Mutations in an antibody Fv against a PTS EIIB type-3 domain

The site on this PTS EIIB type-3 domain-containing protein posed a mixed chemical problem. An exposed strand offered backbone groups and a glutamate in need of polar partners, while the neighboring loops and helices presented methionine, leucine, proline and tyrosine. An antibody had to cover the greasy surfaces without leaving the polar groups among them buried and unpaired.

Target sequence: MKKALIMCAAGMSSSLMASKTTKYLNEKGYDIEVEATIAATASNLIKEAKYDLYMISPQAKMYYDKLKVLADGADRPLVMIPPQAYAPIPLGIGKLAKIVVDNIK

Starting Fv: VH: QITLKESGPTLVKPTQTLTLTCTFSGFSFSTDEVAISWIRQPPGKALEWLASIYNDDTKRNNPSLKSRLTVTKDTSKNQVVLTMTNMDPVDTATYYCARFNTHFKDPGDTYIWGQGTLVTVSS VL: DIQMTQSPSSLSTSVGDRVTITCRASQDIKFDLAWYQQKPGKAPKLLIYAVDVLQSGVASRFSGSGSGTDFTFTISSLQPEDVATYFCQQGGTEVWTFGQGTKLEIK

A model of the two together, with the target as the first chain:
Amino acid sequence: MKKALIMCAAGMSSSLMASKTTKYLNEKGYDIEVEATIAATASNLIKEAKYDLYMISPQAKMYYDKLKVLADGADRPLVMIPPQAYAPIPLGIGKLAKIVVDNIK
Amino acid sequence: QITLKESGPTLVKPTQTLTLTCTFSGFSFSTDEVAISWIRQPPGKALEWLASIYNDDTKRNNPSLKSRLTVTKDTSKNQVVLTMTNMDPVDTATYYCARFNTHFKDPGDTYIWGQGTLVTVSS
Amino acid sequence: DIQMTQSPSSLSTSVGDRVTITCRASQDIKFDLAWYQQKPGKAPKLLIYAVDVLQSGVASRFSGSGSGTDFTFTISSLQPEDVATYFCQQGGTEVWTFGQGTKLEIK
């Protein structure tokens, strides 16, 4: 089982996105779990390489440069989630799931 | 069962420093990915977020109050302490501490509040 | 800071009536909105998060809708135990802000 992490500003929307995306991925036959955390406290999770993919929510874009450096140092992919993939509807969930599959190490 | 309880003075004079303690049980900064936040509510008014402290000692203060607030934790005592300087009658409010998860699997477990403590600032 | 403007400030209605409360954000917060219930002398209780997702154990008569800047909280059929103050919270930024609340009473 592989794990992806959404790093968000406040946690409210990202927990829903994580849950729905995990369900979608599992229904499509991928053994991938998506979780969420606060971007402000995510540095150690990245340094310790605890996840196979890191993703930054649109609202947390100000953390991208800092967290990308850490992810590169840990040899783990880190991507921005585009706004159209960050919506709790089937189209958004499908786009986020594709981003996970295309980028997860 | 997770519980949080605020303690400290109920009456403070203007210009004094307020110190409030949040004592919690059912979780620990050493084992859980959580934050403790301080929120206040003046009588009849909106809630106002004051400050947060995370299990990794990251701190966030409301910018409108930043120089007045200090938040610290004592992991061994399961306590978080809020210090707020230069109290004024407008700071009269019920002060809450609340637990927020920083790692989300079940949003329902994210938001657990203490019962609050009223602090009156009056001469 | 994102300002949350809530309407109405108070509401008095009858058991069984439909209740509607609105909340407007000063800027786009997508779906980062929660609704709370607060009874006198008690801590706030989370009812709805992410606009329209009921918290576990919350009655199905409570619902939410909206997106972007305009959000609605609804009680489909008011019950006596629903007498409380209700308020929204935005969670789209690190500085959390709350609506001023709607005091709900029964005639």

All structures and all changes in binding described here came from computation, not from experiment. Residues are numbered sequentially along each chain, not by an antibody scheme. Antibody residues are marked heavy or light, and the starting Fv served as the first lead.

1. The first mutant combined heavy D56T in CDR-H2 with light A50P in CDR-L2, and the modelled interface deteriorated. Heavy D56 had rested against target T41, while light A50 had only grazed target M12 and L16. The mutant could not be placed reliably. Proline may have strained its loop, but the effects of the two mutations could not be separated.

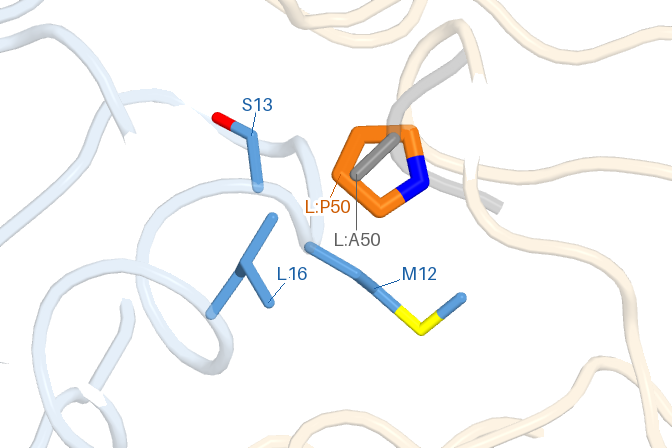
Light A50P beside target M12, S13 and L16, with the old side chain in gray, the new one in orange and the target residues in blue. In every panel, a dashed line is a polar contact in that particular model; the text counts only contacts that most of the models share.

2. Light F31V, in CDR-L1, was computed to be unfavorable. The phenylalanine had lain against target S13, M17, Y86 and P88. No dependable pose emerged for valine, which is also hydrophobic but was probably too short to span that patch.

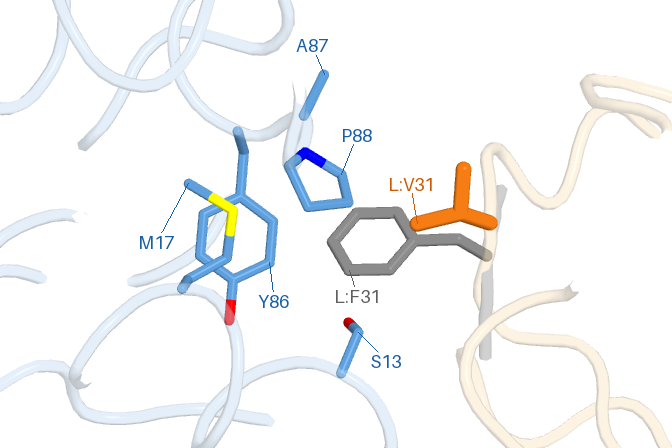
Light F31V with target S13, M17, Y86, A87 and P88.

3. With light F31E at the same position, the modelled interface deteriorated sharply. The binding geometry was again uncertain. Glutamate presumably gave up the ring's packing and also brought a charge, costly to strip of water, toward a largely nonpolar surface.

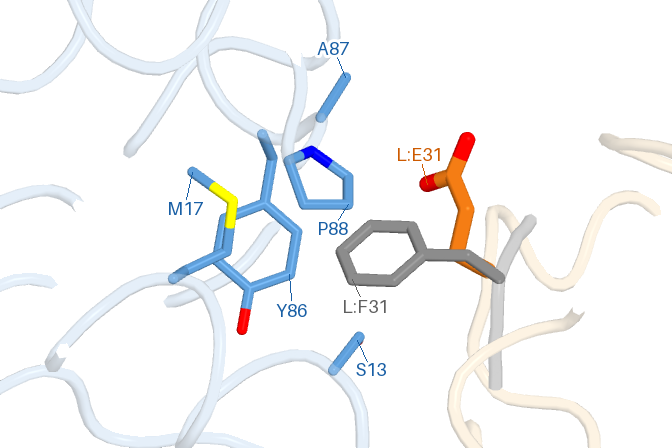
Light F31E with target S13, M17, Y86, A87 and P88.

4. Heavy Y54L, in CDR-H2, was computed to be unfavorable. The tyrosine had covered target I38 and T41, and the mutant gave no trustworthy pose. A branched leucine may have been a poor substitute for the broad, flat face of the ring.

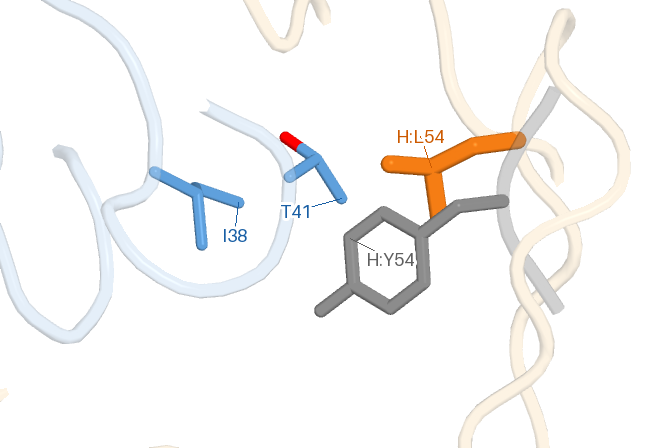
Heavy Y54L next to target I38 and T41.

5. Heavy H103S, in CDR-H3, caused a large deterioration in the modelled interface. The histidine had hydrogen-bonded to target E35 and Y51 while leaning on the glutamate. Serine can also form hydrogen bonds, but it likely lacked the reach to bridge these partners, although no reliable structure was available to show this.

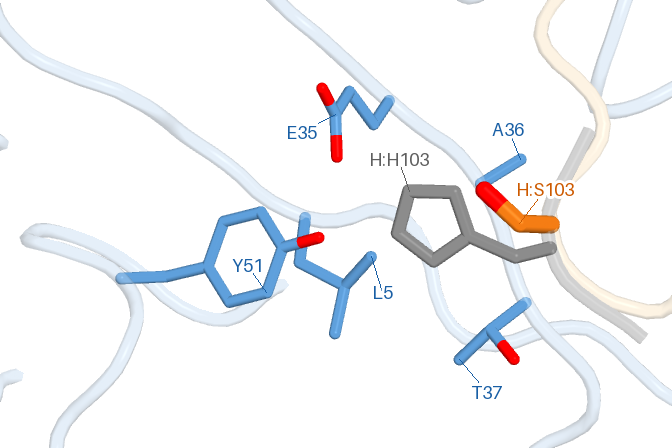
Heavy H103S among target L5, E35, A36, T37 and Y51.

6. The neighboring mutation, heavy T102L, was computed to be unfavorable. The threonine's backbone had hydrogen-bonded to target T37 and to the backbone of target I38, against which the residue also packed. Leucine has the same backbone groups, so the β-branched threonine may have helped hold them in an extended conformation. The mutant's own placement remained uncertain.

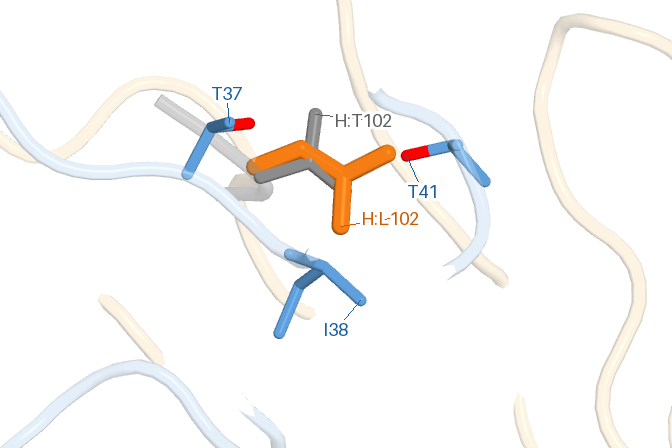
Heavy T102L alongside target T37, I38 and T41.

7. When light T93L was introduced in CDR-L3, the modelled interface deteriorated. The threonine had merely brushed target A9 and A10, and the mutant had no well-defined pose, so the contacts did not explain the loss. The starting Fv remained the current lead.

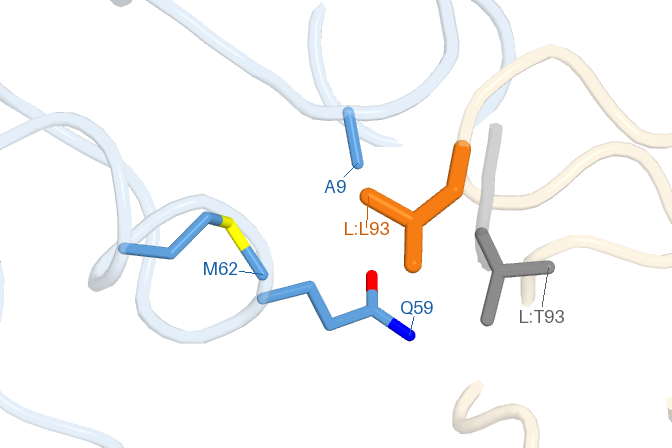
Light T93L near target A9, Q59 and M62.

8. Light F31Y improved the modelled interface, and this mutant became the current lead. Where phenylalanine had touched target S13, M17, Y86 and P88, tyrosine settled on target A87 and P88, and the adjacent light K30 gained contact with target P83. Together with the valine and glutamate results, this suggested that the position needed an aromatic ring, with the hydroxyl perhaps favoring a different seat on the target loop.

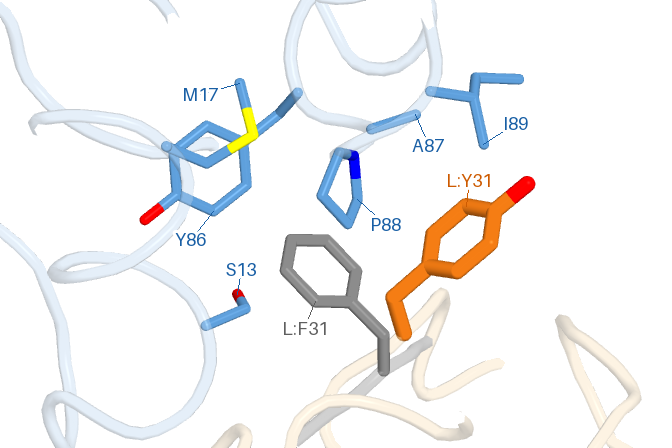
Light F31Y with target S13, M17 and Y86 through I89.

9. Light E94D, in CDR-L3, was computed to be strongly unfavorable. The glutamate had both hydrogen-bonded to target Y63 and lain against it. The mutant could not be positioned with confidence, but since aspartate keeps the charge and is one methylene shorter, lost reach was the likely cause.

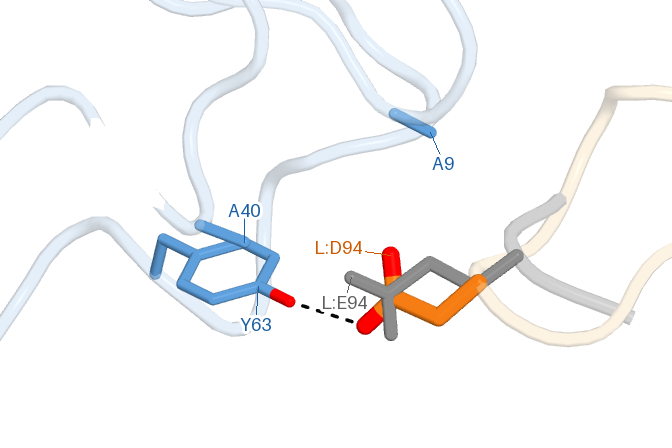
Light E94D near target A9, A40 and Y63.

10. Heavy D106S, in CDR-H3, was computed to be favorable and was carried forward. Aspartate had skimmed target S15, serine skimmed target S15 and S19, and heavy F104 lost its packing against target I38. These contacts did not account for the gain. Removing a charge that had no good partner at the interface was one possibility.

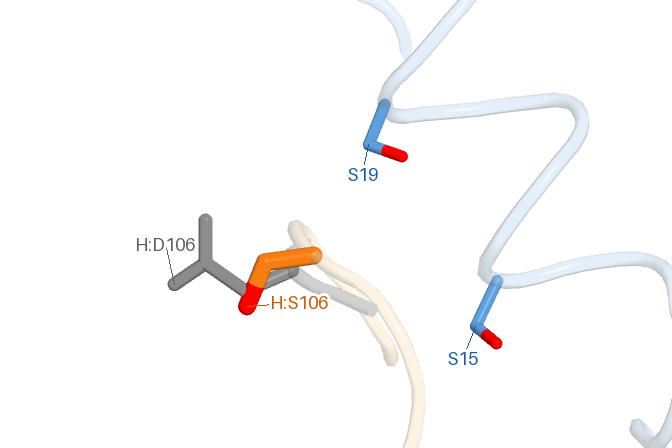
Heavy D106S beside target S15 and S19.

11. Heavy E33Y in CDR-H1 and heavy G108N in CDR-H3 came together, and the modelled interface improved, so both entered the current lead. Heavy position 33 made only glancing contact with target L45 before and after, and heavy position 108 had no persistent target contact with either side chain. Tyrosine might suit a leucine neighbor, and asparagine might restrain the loop, but neither mutation could be credited alone.

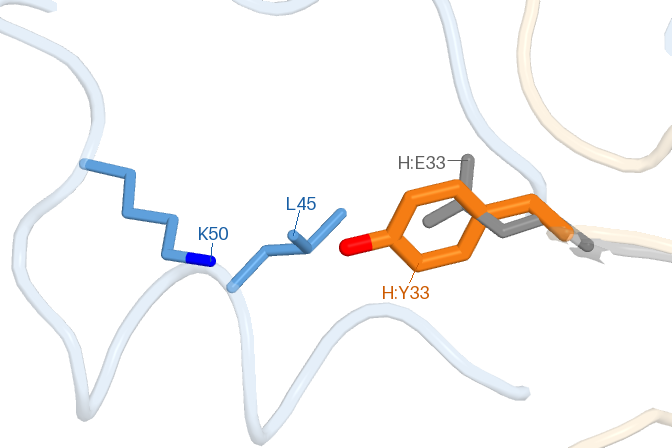
Heavy E33Y near target L45 and K50.

12. Light Y31F, a return to the starting residue, was computed to be unfavorable. The ring went from target A87 and P88 back to target S13, M17, Y86 and P88. Touching a wider set of residues was evidently no advantage, and the preference for tyrosine held in the altered heavy-chain background. The current lead kept light Y31.

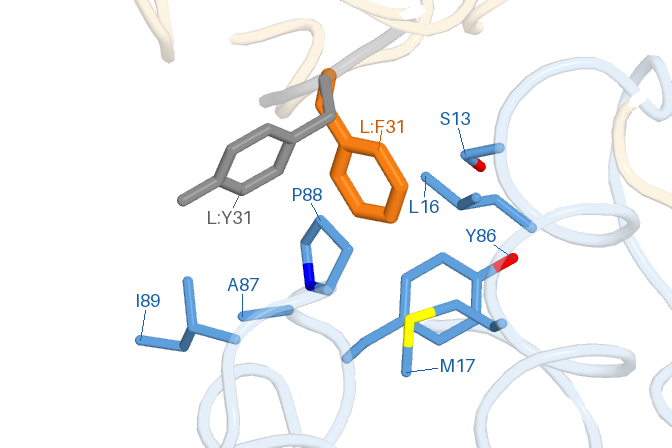
Light Y31F with target S13, L16, M17 and Y86 through I89.

13. With light E94Y, the modelled interface deteriorated. The glutamate's hydrogen bond and packing with target Y63 disappeared, and tyrosine found no lasting contact in their place. As both a shorter acid and a larger aromatic had fared worse, the position seemed to need a carboxylate at the length of glutamate.

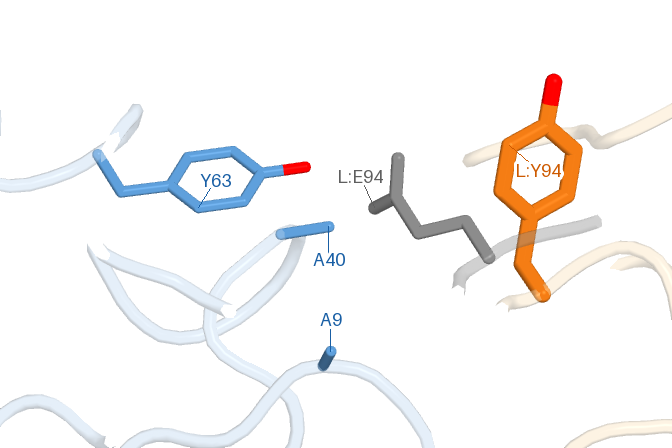
Light E94Y near target A9, A40 and Y63.

14. Heavy R60W, in CDR-H2, was computed to be highly unfavorable. Arginine had also hydrogen-bonded to target Y63, which tryptophan scarcely touched. The rigid indole probably could not put a donor where the long, flexible arginine had.

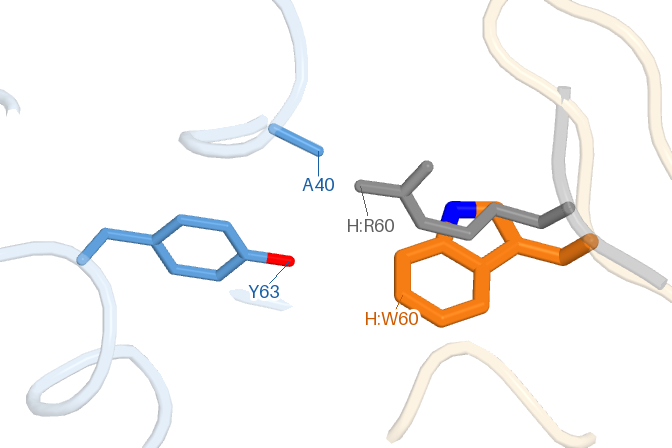
Heavy R60W beside target A40 and Y63.

15. Heavy R60Y made the modelled interface deteriorate severely as well. Tyrosine only grazed target A40 and Y63 and did not replace the hydrogen bond. Light E94 also lost its packing against target Y63, and a new contact between heavy Y111 and target M12 did not compensate. Both aromatic substitutions pointed to the importance of the polar contacts around target Y63.

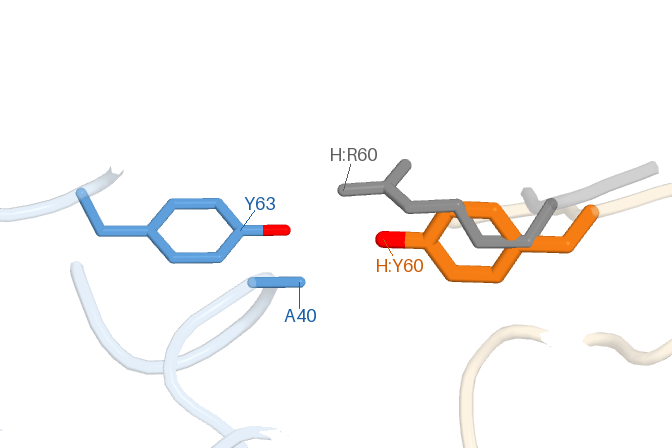
Heavy R60Y beside target A40 and Y63.

16. With heavy D109F, in CDR-H3, the modelled interface improved, and the mutant became the current lead. Aspartate had hovered at the edge of target G11, M12 and S15, whereas phenylalanine packed against target G11 and M12. Glycine leaves its backbone accessible and methionine pairs well with aromatic rings, so this surface plausibly suited a flat hydrophobic group better than a carboxylate.

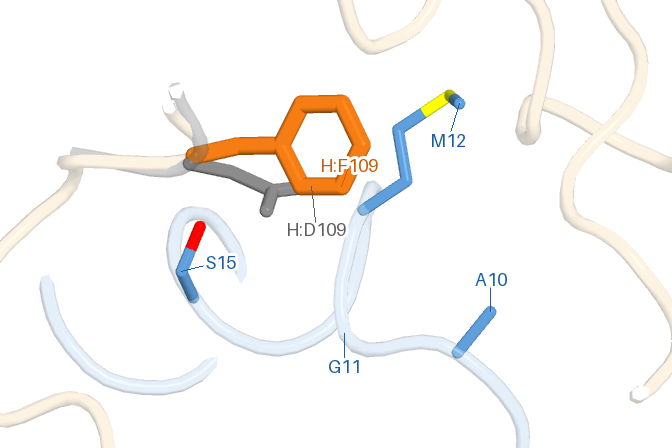
Heavy D109F with target A10, G11, M12 and S15.

17. Heavy F104M, in the same loop, was computed to be unfavorable. Methionine preserved the packing against target G11, S15 and A36 and the main-chain hydrogen bond to target A36, but heavy P107 lost contact with target L16. The stiffer phenylalanine may have supported the shape of CDR-H3 beyond its own contacts.

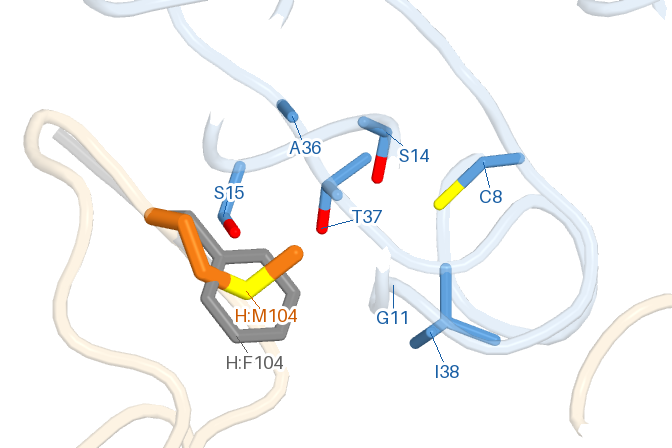
Heavy F104M among target residues including G11, S15, A36, T37 and I38.

The best design overall was mutant 16, which carried light F31Y and heavy E33Y, D106S, G108N and D109F. Its interface was confidently modelled and was computed to be far more favorable than that of the starting Fv.

Final Fv: VH: QITLKESGPTLVKPTQTLTLTCTFSGFSFSTDYVAISWIRQPPGKALEWLASIYNDDTKRNNPSLKSRLTVTKDTSKNQVVLTMTNMDPVDTATYYCARFNTHFKSPNFTYIWGQGTLVTVSS VL: DIQMTQSPSSLSTSVGDRVTITCRASQDIKYDLAWYQQKPGKAPKLLIYAVDVLQSGVASRFSGSGSGTDFTFTISSLQPEDVATYFCQQGGTEVWTFGQGTKLEIK

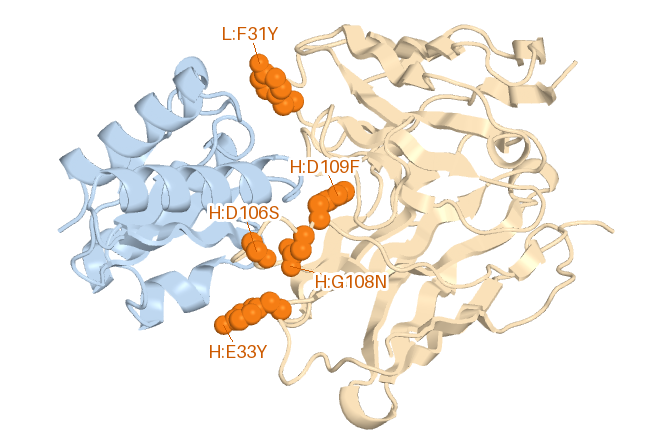
The final complex, with the target in pale blue, the Fv in pale orange and the side chains that differ from the start as orange spheres.

Overall, the predictions favored a binder with polar groups of closely matched reach. Along the target strand, this meant backbone pairing through heavy T102 and F104, with a histidine at heavy 103 reaching target E35 and Y51. Around target Y63, it meant arginine at heavy 60 and glutamate at light 94. Light D32 hydrogen-bonded to target S13 and Q59 in both the starting and final models, although it was never varied.

On the less polar surfaces, the predictions favored aromatic rings: tyrosine at light 31 against target A87 to I89, tyrosine at heavy 54 over target I38 and T41, and phenylalanines at heavy 104 and 109 around target G11 and M12. They also preferred serine to aspartate at heavy 106, while heavy Y33 and N108 were supported only as a pair. They disfavored aliphatic replacements for the rings wherever these were tried. The heaviest predicted penalties came from placing an acid at light 31, shortening heavy H103 or light E94, and exchanging heavy R60 for an aromatic.